# Substitutions in a minibinder against quinol monooxygenase YgiN

The target is quinol monooxygenase YgiN from Microbulbifer.

Target sequence: MDGYTVSVVFEANNDQVEEMEEVVKDVYLPSIRESGMREYRWYRSRQNPNTFLLFMTWDSQAAFQAHVNTPHIQKAEADFVSKGILVKPAPESYWQYIKP

Starting minibinder: MNFDDLSEETKEELERFVEEFFRKFREGFREAKRRGDHEEIERLWREIMREANELGLSEEAMQYLRYLLREAFWEILKG

All structures and binding effects described here are computed, and none has been measured.

## Arg46Asn/Asn53Ser

The binder with Arg46Asn/Asn53Ser is predicted to bind far less avidly than the starting design, which remains the current lead. In the lead, binder Arg46 lies against target Pro71 and Gln74, and binder Asn53 hydrogen-bonds to target Asn69. The variant cannot be placed reliably on the target. Its shorter side chains may fail to reach those partners, but the two effects cannot be separated.

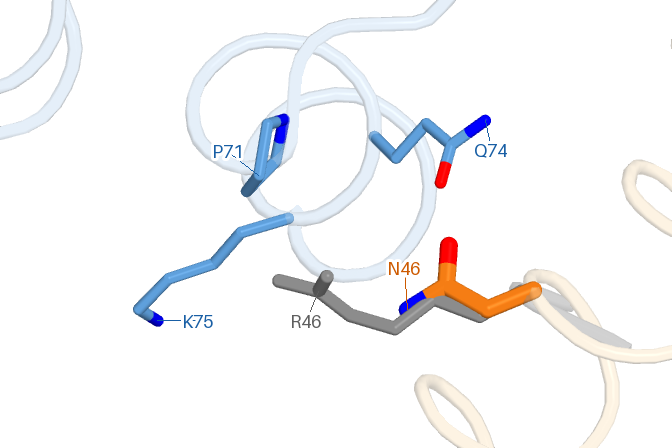
Arg46Asn, overlaid on the earlier design's pose, with the old side chain gray, the new one orange, and target Pro71, Gln74 and Lys75 blue. The close-ups each come from a single predicted structure, whose polar contacts are dashed; only those that persist from model to model count as bonds in the text.

## Asn2Ser/Arg70Ile

If Asn2Ser/Arg70Ile is made, the binder is expected to bind worse than the current lead. Binder position 2 makes no lasting contact either way. Binder Arg70, on helix 3, forms salt bridges with target Glu77 and Glu92 and hydrogen-bonds to the backbone of Ala90, whereas isoleucine only grazes target Pro89. A new hydrogen bond from binder Trp45 to target Glu77 apparently does not make up the loss here.

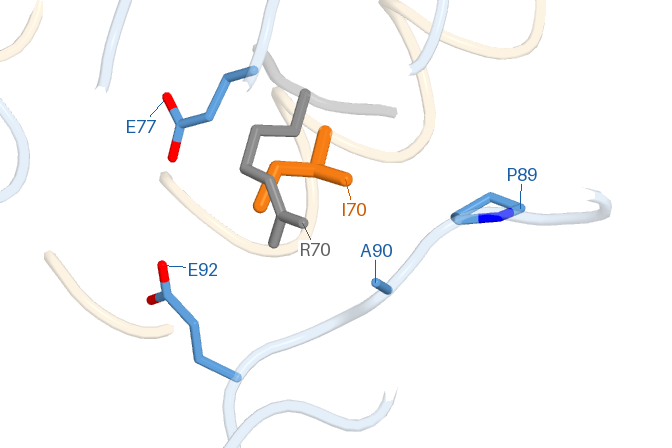
Arg70Ile beside target Glu77, Pro89, Ala90 and Glu92.

## His38Trp/Gln63Ile

Bearing His38Trp/Gln63Ile, the binder is modelled to bind much less strongly than the current lead. Binder Trp38 still touches target Ser82, but lacks the histidine's hydrogen bond to it and its contact with Lys83. Binder Ile63 stays against target Tyr94 while giving up the glutamine's hydrogen bonds to Tyr4, Gln61 and Tyr94. Binder Arg66 also trades its salt bridge with target Glu77 for a hydrogen bond to Tyr94. Packing alone seems a poor replacement for these polar links.

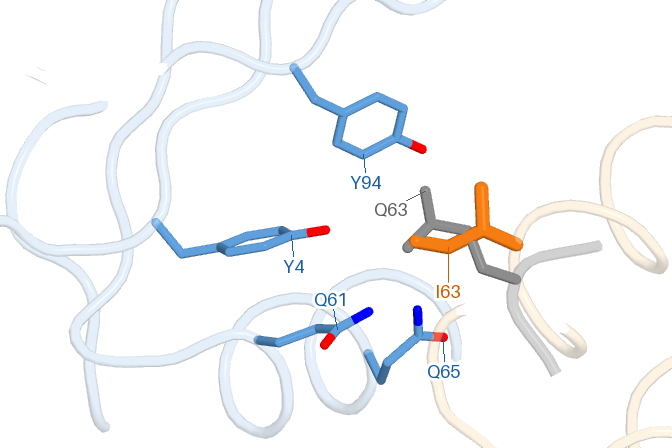
Gln63Ile among target Tyr4, Gln61, Gln65 and Tyr94.

## Glu59Lys/Trp74Phe

Variant Glu59Lys/Trp74Phe is predicted to be strongly affinity-lowering relative to the current lead. Despite the charge reversal, binder position 59 keeps its contacts with target Gln61 and Ala62. Binder Trp74 spans target Val81 and the loop from Leu86 to Pro89, and the smaller phenylalanine misses Val81 and Val87. Binder Phe73 also leaves target Ala78. Thinner nonpolar coverage may contribute, as may the new charge.

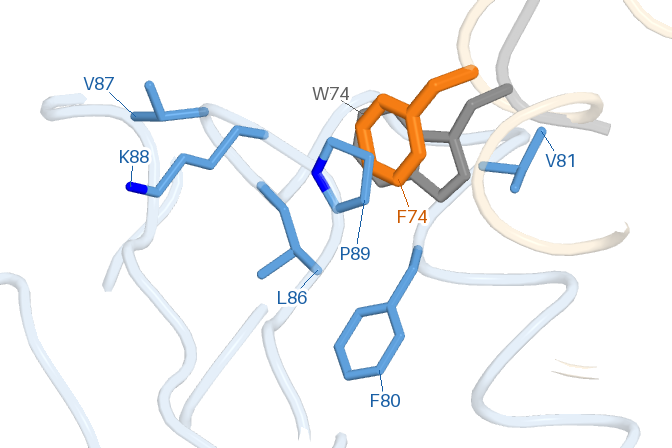
Trp74Phe with target Phe80, Val81 and Leu86 through Pro89.

## Glu42Arg/Trp45Phe

Grafting Glu42Arg/Trp45Phe onto the current lead loosens its predicted grip on the target. On binder helix 2, Arg42 keeps the glutamate's contacts with target Lys75 and Ala78 and adds a salt bridge to Asp79, but brings positive charge close to Lys75 and Lys83. Binder Phe45 meets target Gln74, Glu77 and Ala78 as tryptophan does, while binder Arg66 loses its bridge to target Glu77. Repulsion or the smaller ring could outweigh the added ion pair.

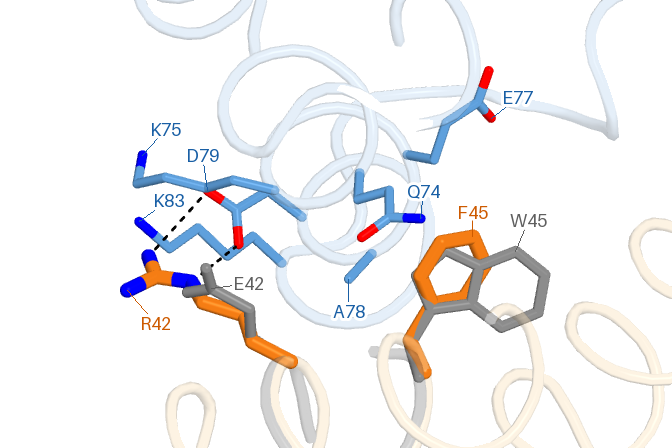
Glu42Arg/Trp45Phe facing target Gln74, Lys75, Glu77, Ala78, Asp79 and Lys83.

## Met1Ser/Ile41Val

The binder with Met1Ser/Ile41Val is expected to bind more avidly than the current lead, and both substitutions are carried forward. Binder Met1 only brushes target Glu92 and Tyr94, and serine has no persistent partner. Binder Val41, one carbon smaller than isoleucine and still nonpolar, keeps the contact with target Ser82. Elsewhere, binder Glu71 now meets target Pro89. These small differences do not clearly explain the gain.

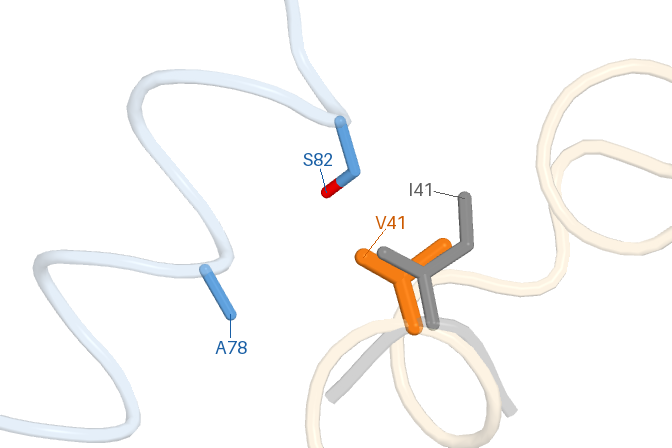
Ile41Val beside target Ala78 and Ser82.

## Glu42Gln/Arg46His

If Glu42Gln/Arg46His is made in the new lead, the binder is predicted to bind far worse. Binder Gln42 retains target Ala78 but loses Lys75, whose positive charge should suit glutamate better. Binder His46 still touches target Gln74. Further off, the hydrogen bonds from binder Asn53 to target Asn69 and from binder Arg70 to the target Ala90 backbone disappear, suggesting a wider shift in fit.

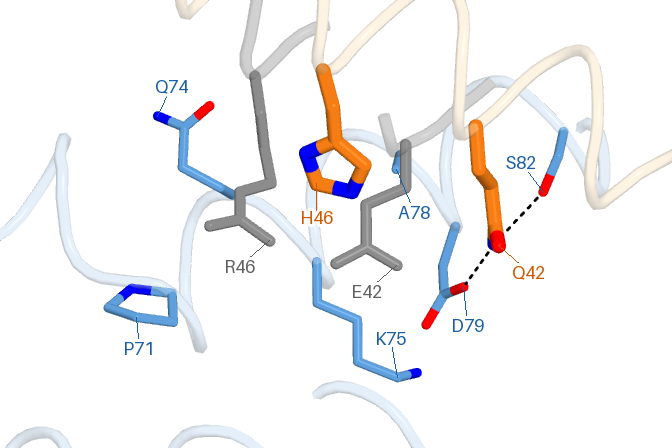
Glu42Gln/Arg46His opposite target Pro71, Gln74, Lys75 and Ala78.

## Arg70Phe/Glu71Gln

Bearing Arg70Phe/Glu71Gln, the binder is computed to bind much less strongly than the current lead. Binder Phe70 rests against target Glu77, Phe80, Val81 and Pro89, but cannot reproduce arginine's salt bridges or backbone hydrogen bond. Binder position 71 keeps its contact with target Pro89, and binder Tyr67 reaches target Pro91. The added packing may be poor compensation for setting an uncharged ring beside a target carboxylate.

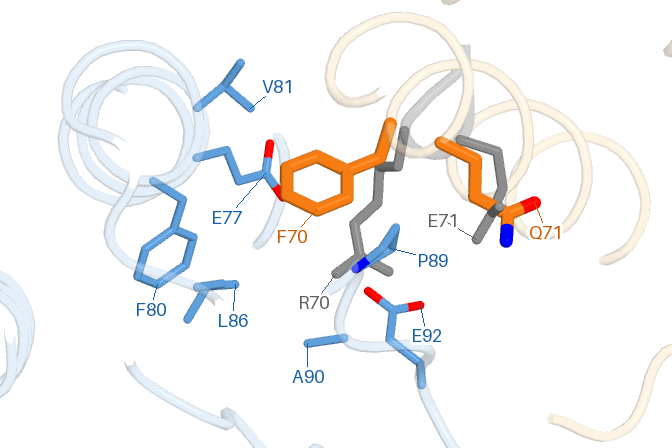
Arg70Phe/Glu71Gln with target Glu77, Phe80, Val81, Pro89, Ala90 and Glu92.

## His38Ser/Phe73Thr

Variant His38Ser/Phe73Thr is modelled as sharply affinity-lowering against the current lead. Binder Ser38 hardly reaches target Ser82, losing the histidine's hydrogen bond and its contact with Lys83. Binder Thr73 keeps target Val81 but not Ala78. Binder Trp45 also leaves that alanine, and binder Arg66 loses its bridge to target Glu77. The small polar replacements probably leave this target helix poorly covered.

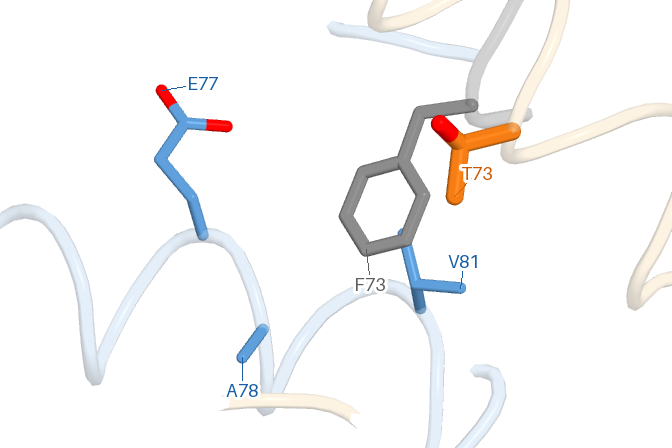
Phe73Thr near target Glu77, Ala78 and Val81.

## Val41Gln/Gln63Val

Grafting Val41Gln/Gln63Val onto the current lead greatly loosens its predicted grip. In the lead, binder Val41 touches target Ser82, and binder Gln63 hydrogen-bonds to target Tyr4 and Gln61 while leaning on Tyr94. No dependable arrangement emerges for the variant, so its contacts are unknown. A valine side chain cannot supply those hydrogen bonds, and glutamine may be too long or polar for binder position 41.

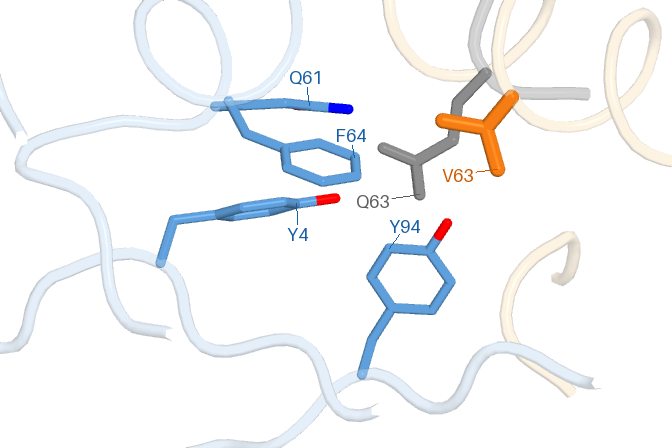
Gln63Val with target Tyr4, Gln61, Phe64 and Tyr94.

## Arg46Thr/Leu77Lys

The binder with Arg46Thr/Leu77Lys is expected to bind far less avidly than the current lead. Binder Thr46 only skims target Gln74, which the longer arginine lies against. Binder Lys77 loses the leucine's nonpolar contact with target Val81 and finds no stable alternative. New hydrogen bonds, from binder Trp45 to target Gln74 and binder Glu59 to target Tyr4, seem unable to offset the lost packing.

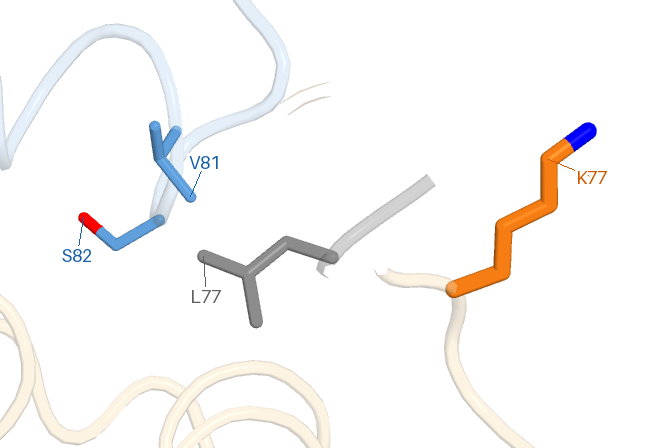
Leu77Lys beside target Val81 and Ser82.

## Val41Gln/Glu71Leu

If Val41Gln/Glu71Leu is made, the binder is predicted to bind far worse than the current lead. The lead's Val41 and Glu71 touch target Ser82 and Pro89 respectively, but the variant's placement is too uncertain to compare contacts. This repeats the result of Val41Gln/Gln63Val and casts suspicion on glutamine at binder position 41, although neither variant isolates it.

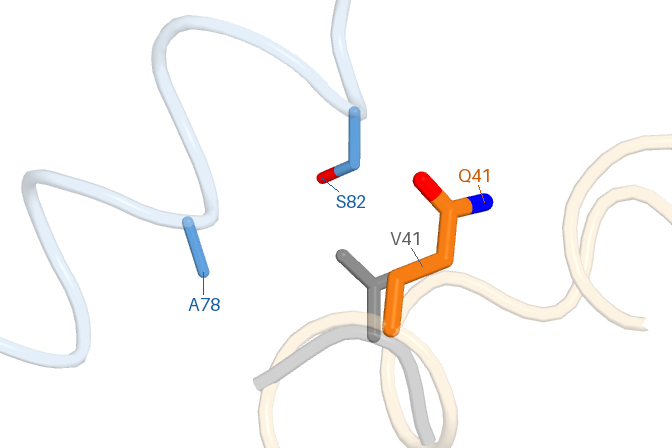
Val41Gln with target Ala78 and Ser82.

## Arg46Thr/Phe73Trp

Bearing Arg46Thr/Phe73Trp, the binder is modelled to bind much less strongly than the current lead. Binder Thr46 again scarcely reaches target Gln74, while binder Trp73 retains the phenylalanine's contacts with target Ala78 and Val81. Binder Trp45 loses target Ala78, and binder Arg66 loses its bridge to target Glu77. The larger ring may displace its neighbours, or the shortened position 46 may be responsible.

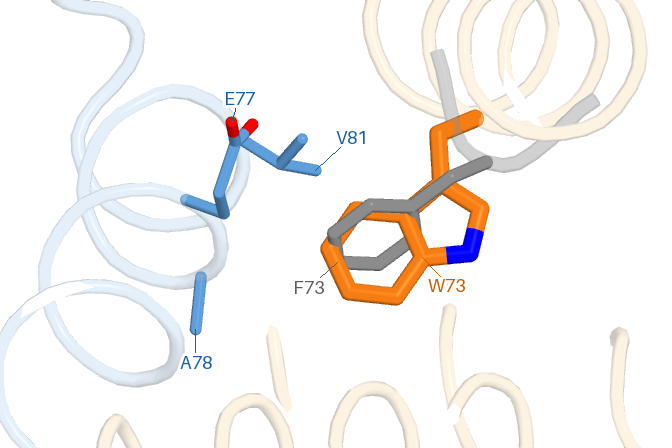
Phe73Trp near target Glu77, Ala78 and Val81.

## Glu42Ala/Trp74Phe

Variant Glu42Ala/Trp74Phe is computed to be strongly affinity-lowering relative to the current lead. Binder Ala42 loses target Lys75 and only brushes Gln74 and Ala78. Binder Phe74 holds target Val87 through Pro89 but releases Val81 and Leu86. Binder Arg66 also loses its bridge to target Glu77, and binder Arg70 its bond to target Ala90. Trimming both helices together may unsettle these polar contacts.

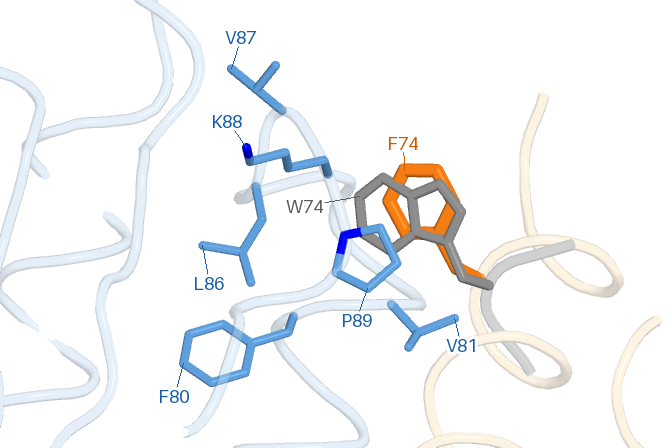
Trp74Phe beside target Phe80, Val81 and Leu86 through Pro89.

## Glu60Asp/Phe73Leu

Grafting Glu60Asp/Phe73Leu onto the current lead improves its predicted grip, and both substitutions are carried forward. Binder Glu60 makes only glancing contact with target Gln61, whereas the shorter aspartate hydrogen-bonds to it with no change of charge. Binder Leu73 gives up target Ala78 but stays on Val81, and binder Trp74 now reaches target Phe80. Binder Glu71 leaves target Pro89.

The new hydrogen bond may help, and leucine may let the neighbouring tryptophan settle while keeping the patch nonpolar. Neither substitution can be credited alone.

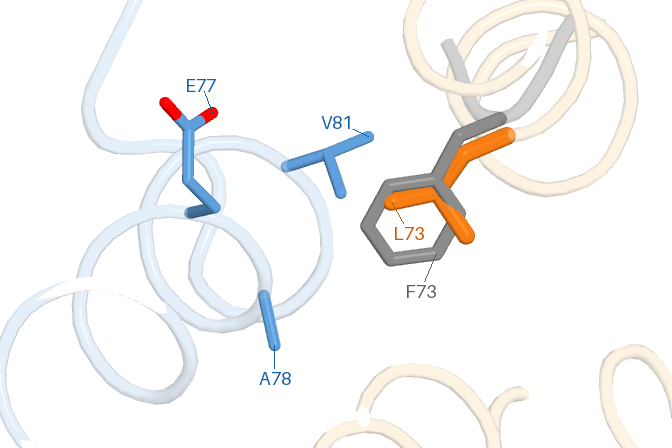
Phe73Leu near target Glu77, Ala78 and Val81.

## Glu59Leu/Trp74Phe

The binder with Glu59Leu/Trp74Phe is expected to bind about as avidly as the current lead, which stays unchanged. Binder Leu59 adds target Gln65 to the existing contacts with Gln61 and Ala62. Binder Phe74 loses target Phe80 and Val87 but keeps Val81, Leu86, Lys88 and Pro89. Binder Met49 and Glu71 pick up target Gln74 and Pro89 respectively. Phenylalanine is thus tolerated in this setting, perhaps because packing elsewhere compensates.

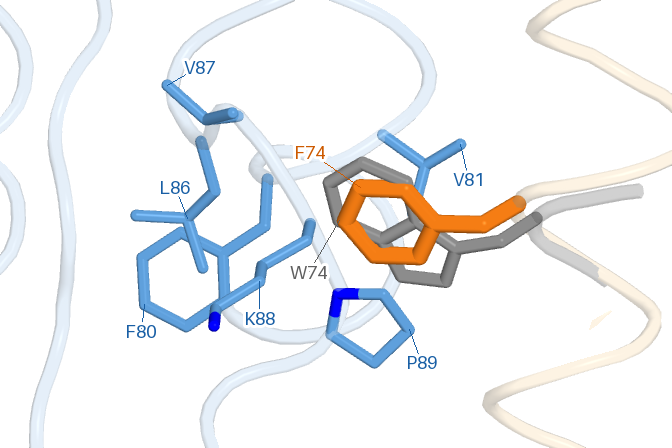
Trp74Phe facing target Phe80, Val81 and Leu86 through Pro89.

## Glu42Leu/Leu73Asp

If Glu42Leu/Leu73Asp is made, the binder is predicted to bind far worse than the current lead. The lead's Glu42 lies against target Lys75 and its Leu73 against target Val81, but the variant yields no trustworthy complex. Both changes look mismatched, since one removes an acid beside a lysine and the other introduces one against a nonpolar surface, where shedding water is costly.

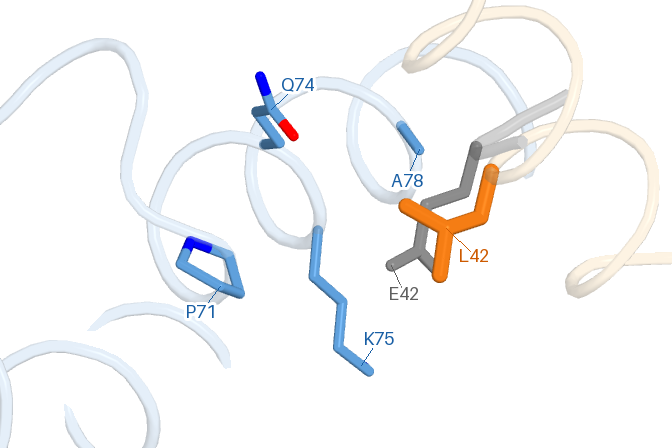
Glu42Leu with target Pro71, Gln74, Lys75 and Ala78.

## Arg70Met/Leu73Tyr

Bearing Arg70Met/Leu73Tyr, the binder is computed to bind much less strongly than the current lead. Binder Met70 still touches target Glu77, but without arginine's salt bridges or its hydrogen bond to target Ala90. Binder Tyr73 keeps target Val81 and adds Ala78, including a hydrogen bond to its backbone. Lost charge pairing, the return of a bulky ring, or both may outweigh that addition.

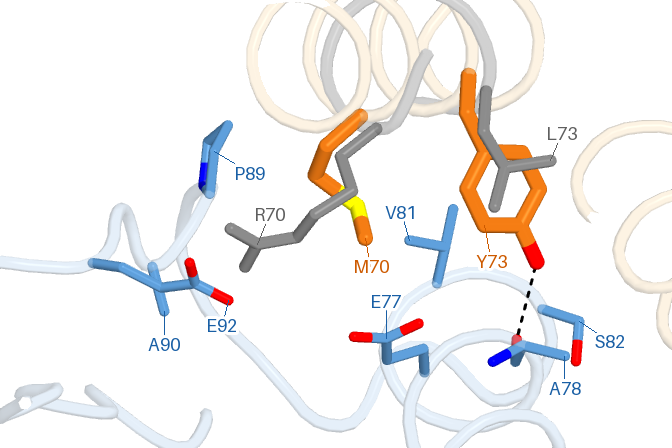
Arg70Met/Leu73Tyr with target Glu77, Ala78, Val81, Ala90 and Glu92.

## Asn2Pro/Arg70Ile

Variant Asn2Pro/Arg70Ile is predicted to be roughly affinity-preserving, and the current lead is retained. Binder Ile70 forfeits arginine's polar contacts and only grazes target Glu77 and Pro89. Binder Pro2, unlike asparagine, rests on target Tyr94. Binder Glu42 gains a salt bridge to target Lys75, binder Trp45 a hydrogen bond to target Glu77, and binder Met49 a contact with target Gln74. These gains may together cover the loss, although both the lead and position 2 differ from the earlier Arg70Ile variant.

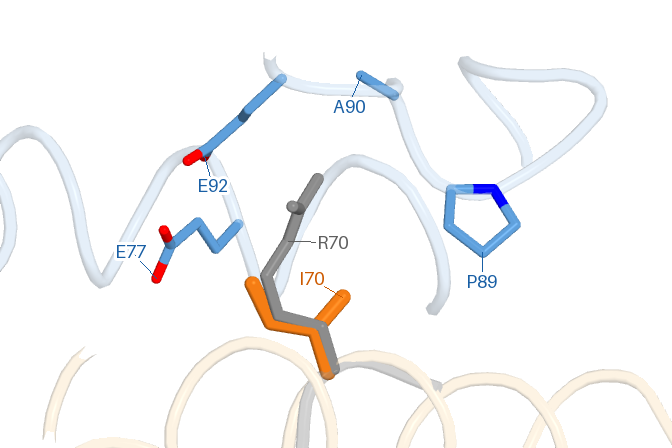
Arg70Ile near target Glu77, Pro89, Ala90 and Glu92.

## Met1Ser/Ile41Val/Glu60Asp/Phe73Leu

The best design overall carries these four substitutions. It is predicted to bind far better than the starting design, with a confidently modelled interface.

Final sequence: SNFDDLSEETKEELERFVEEFFRKFREGFREAKRRGDHEEVERLWREIMREANELGLSEDAMQYLRYLLREALWEILKG

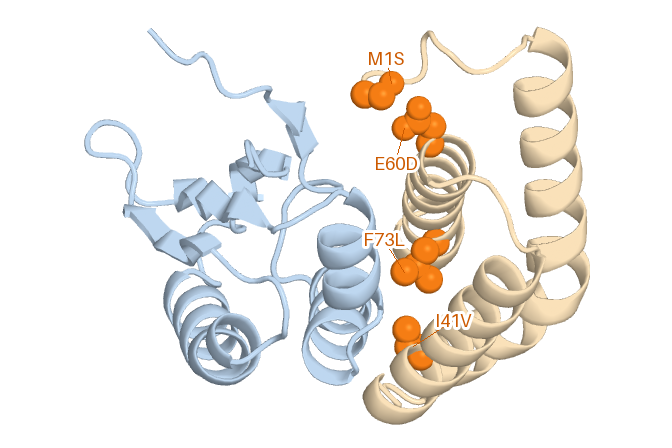
The whole final complex, with the target pale blue, the binder pale orange and the side chains of Met1Ser/Ile41Val/Glu60Asp/Phe73Leu as orange spheres.

Because the substitutions come in pairs, preferences at single positions are inferences. On binder helix 3, the predictions favor nonpolar cover for target Val81 from Leu73, Trp74 and Leu77, with the tryptophan extending over target Phe80 and the Leu86 to Pro89 loop. They also favor binder Arg66 and Arg70 opposite target Glu77 and Glu92, and hydrogen-bonding side chains, binder Asp60 and Gln63, near target Gln61. Binder Phe74 or Ile70 can be tolerated alongside added contacts elsewhere, but neither appears in an improved variant.

On binder helix 2, the predictions favor His38 and a compact nonpolar residue at 41 against target Ser82, and an acidic residue at 42 beside target Lys75. They also favor keeping binder Trp45 and the long Arg46 against target Gln74, and binder Asn53 within hydrogen-bonding reach of target Asn69.

The binder changes they argue against are glutamine at 41, removing the acid at 42, shortening 46, a nonpolar residue at 63, polar or larger residues at 73, and lysine at 77.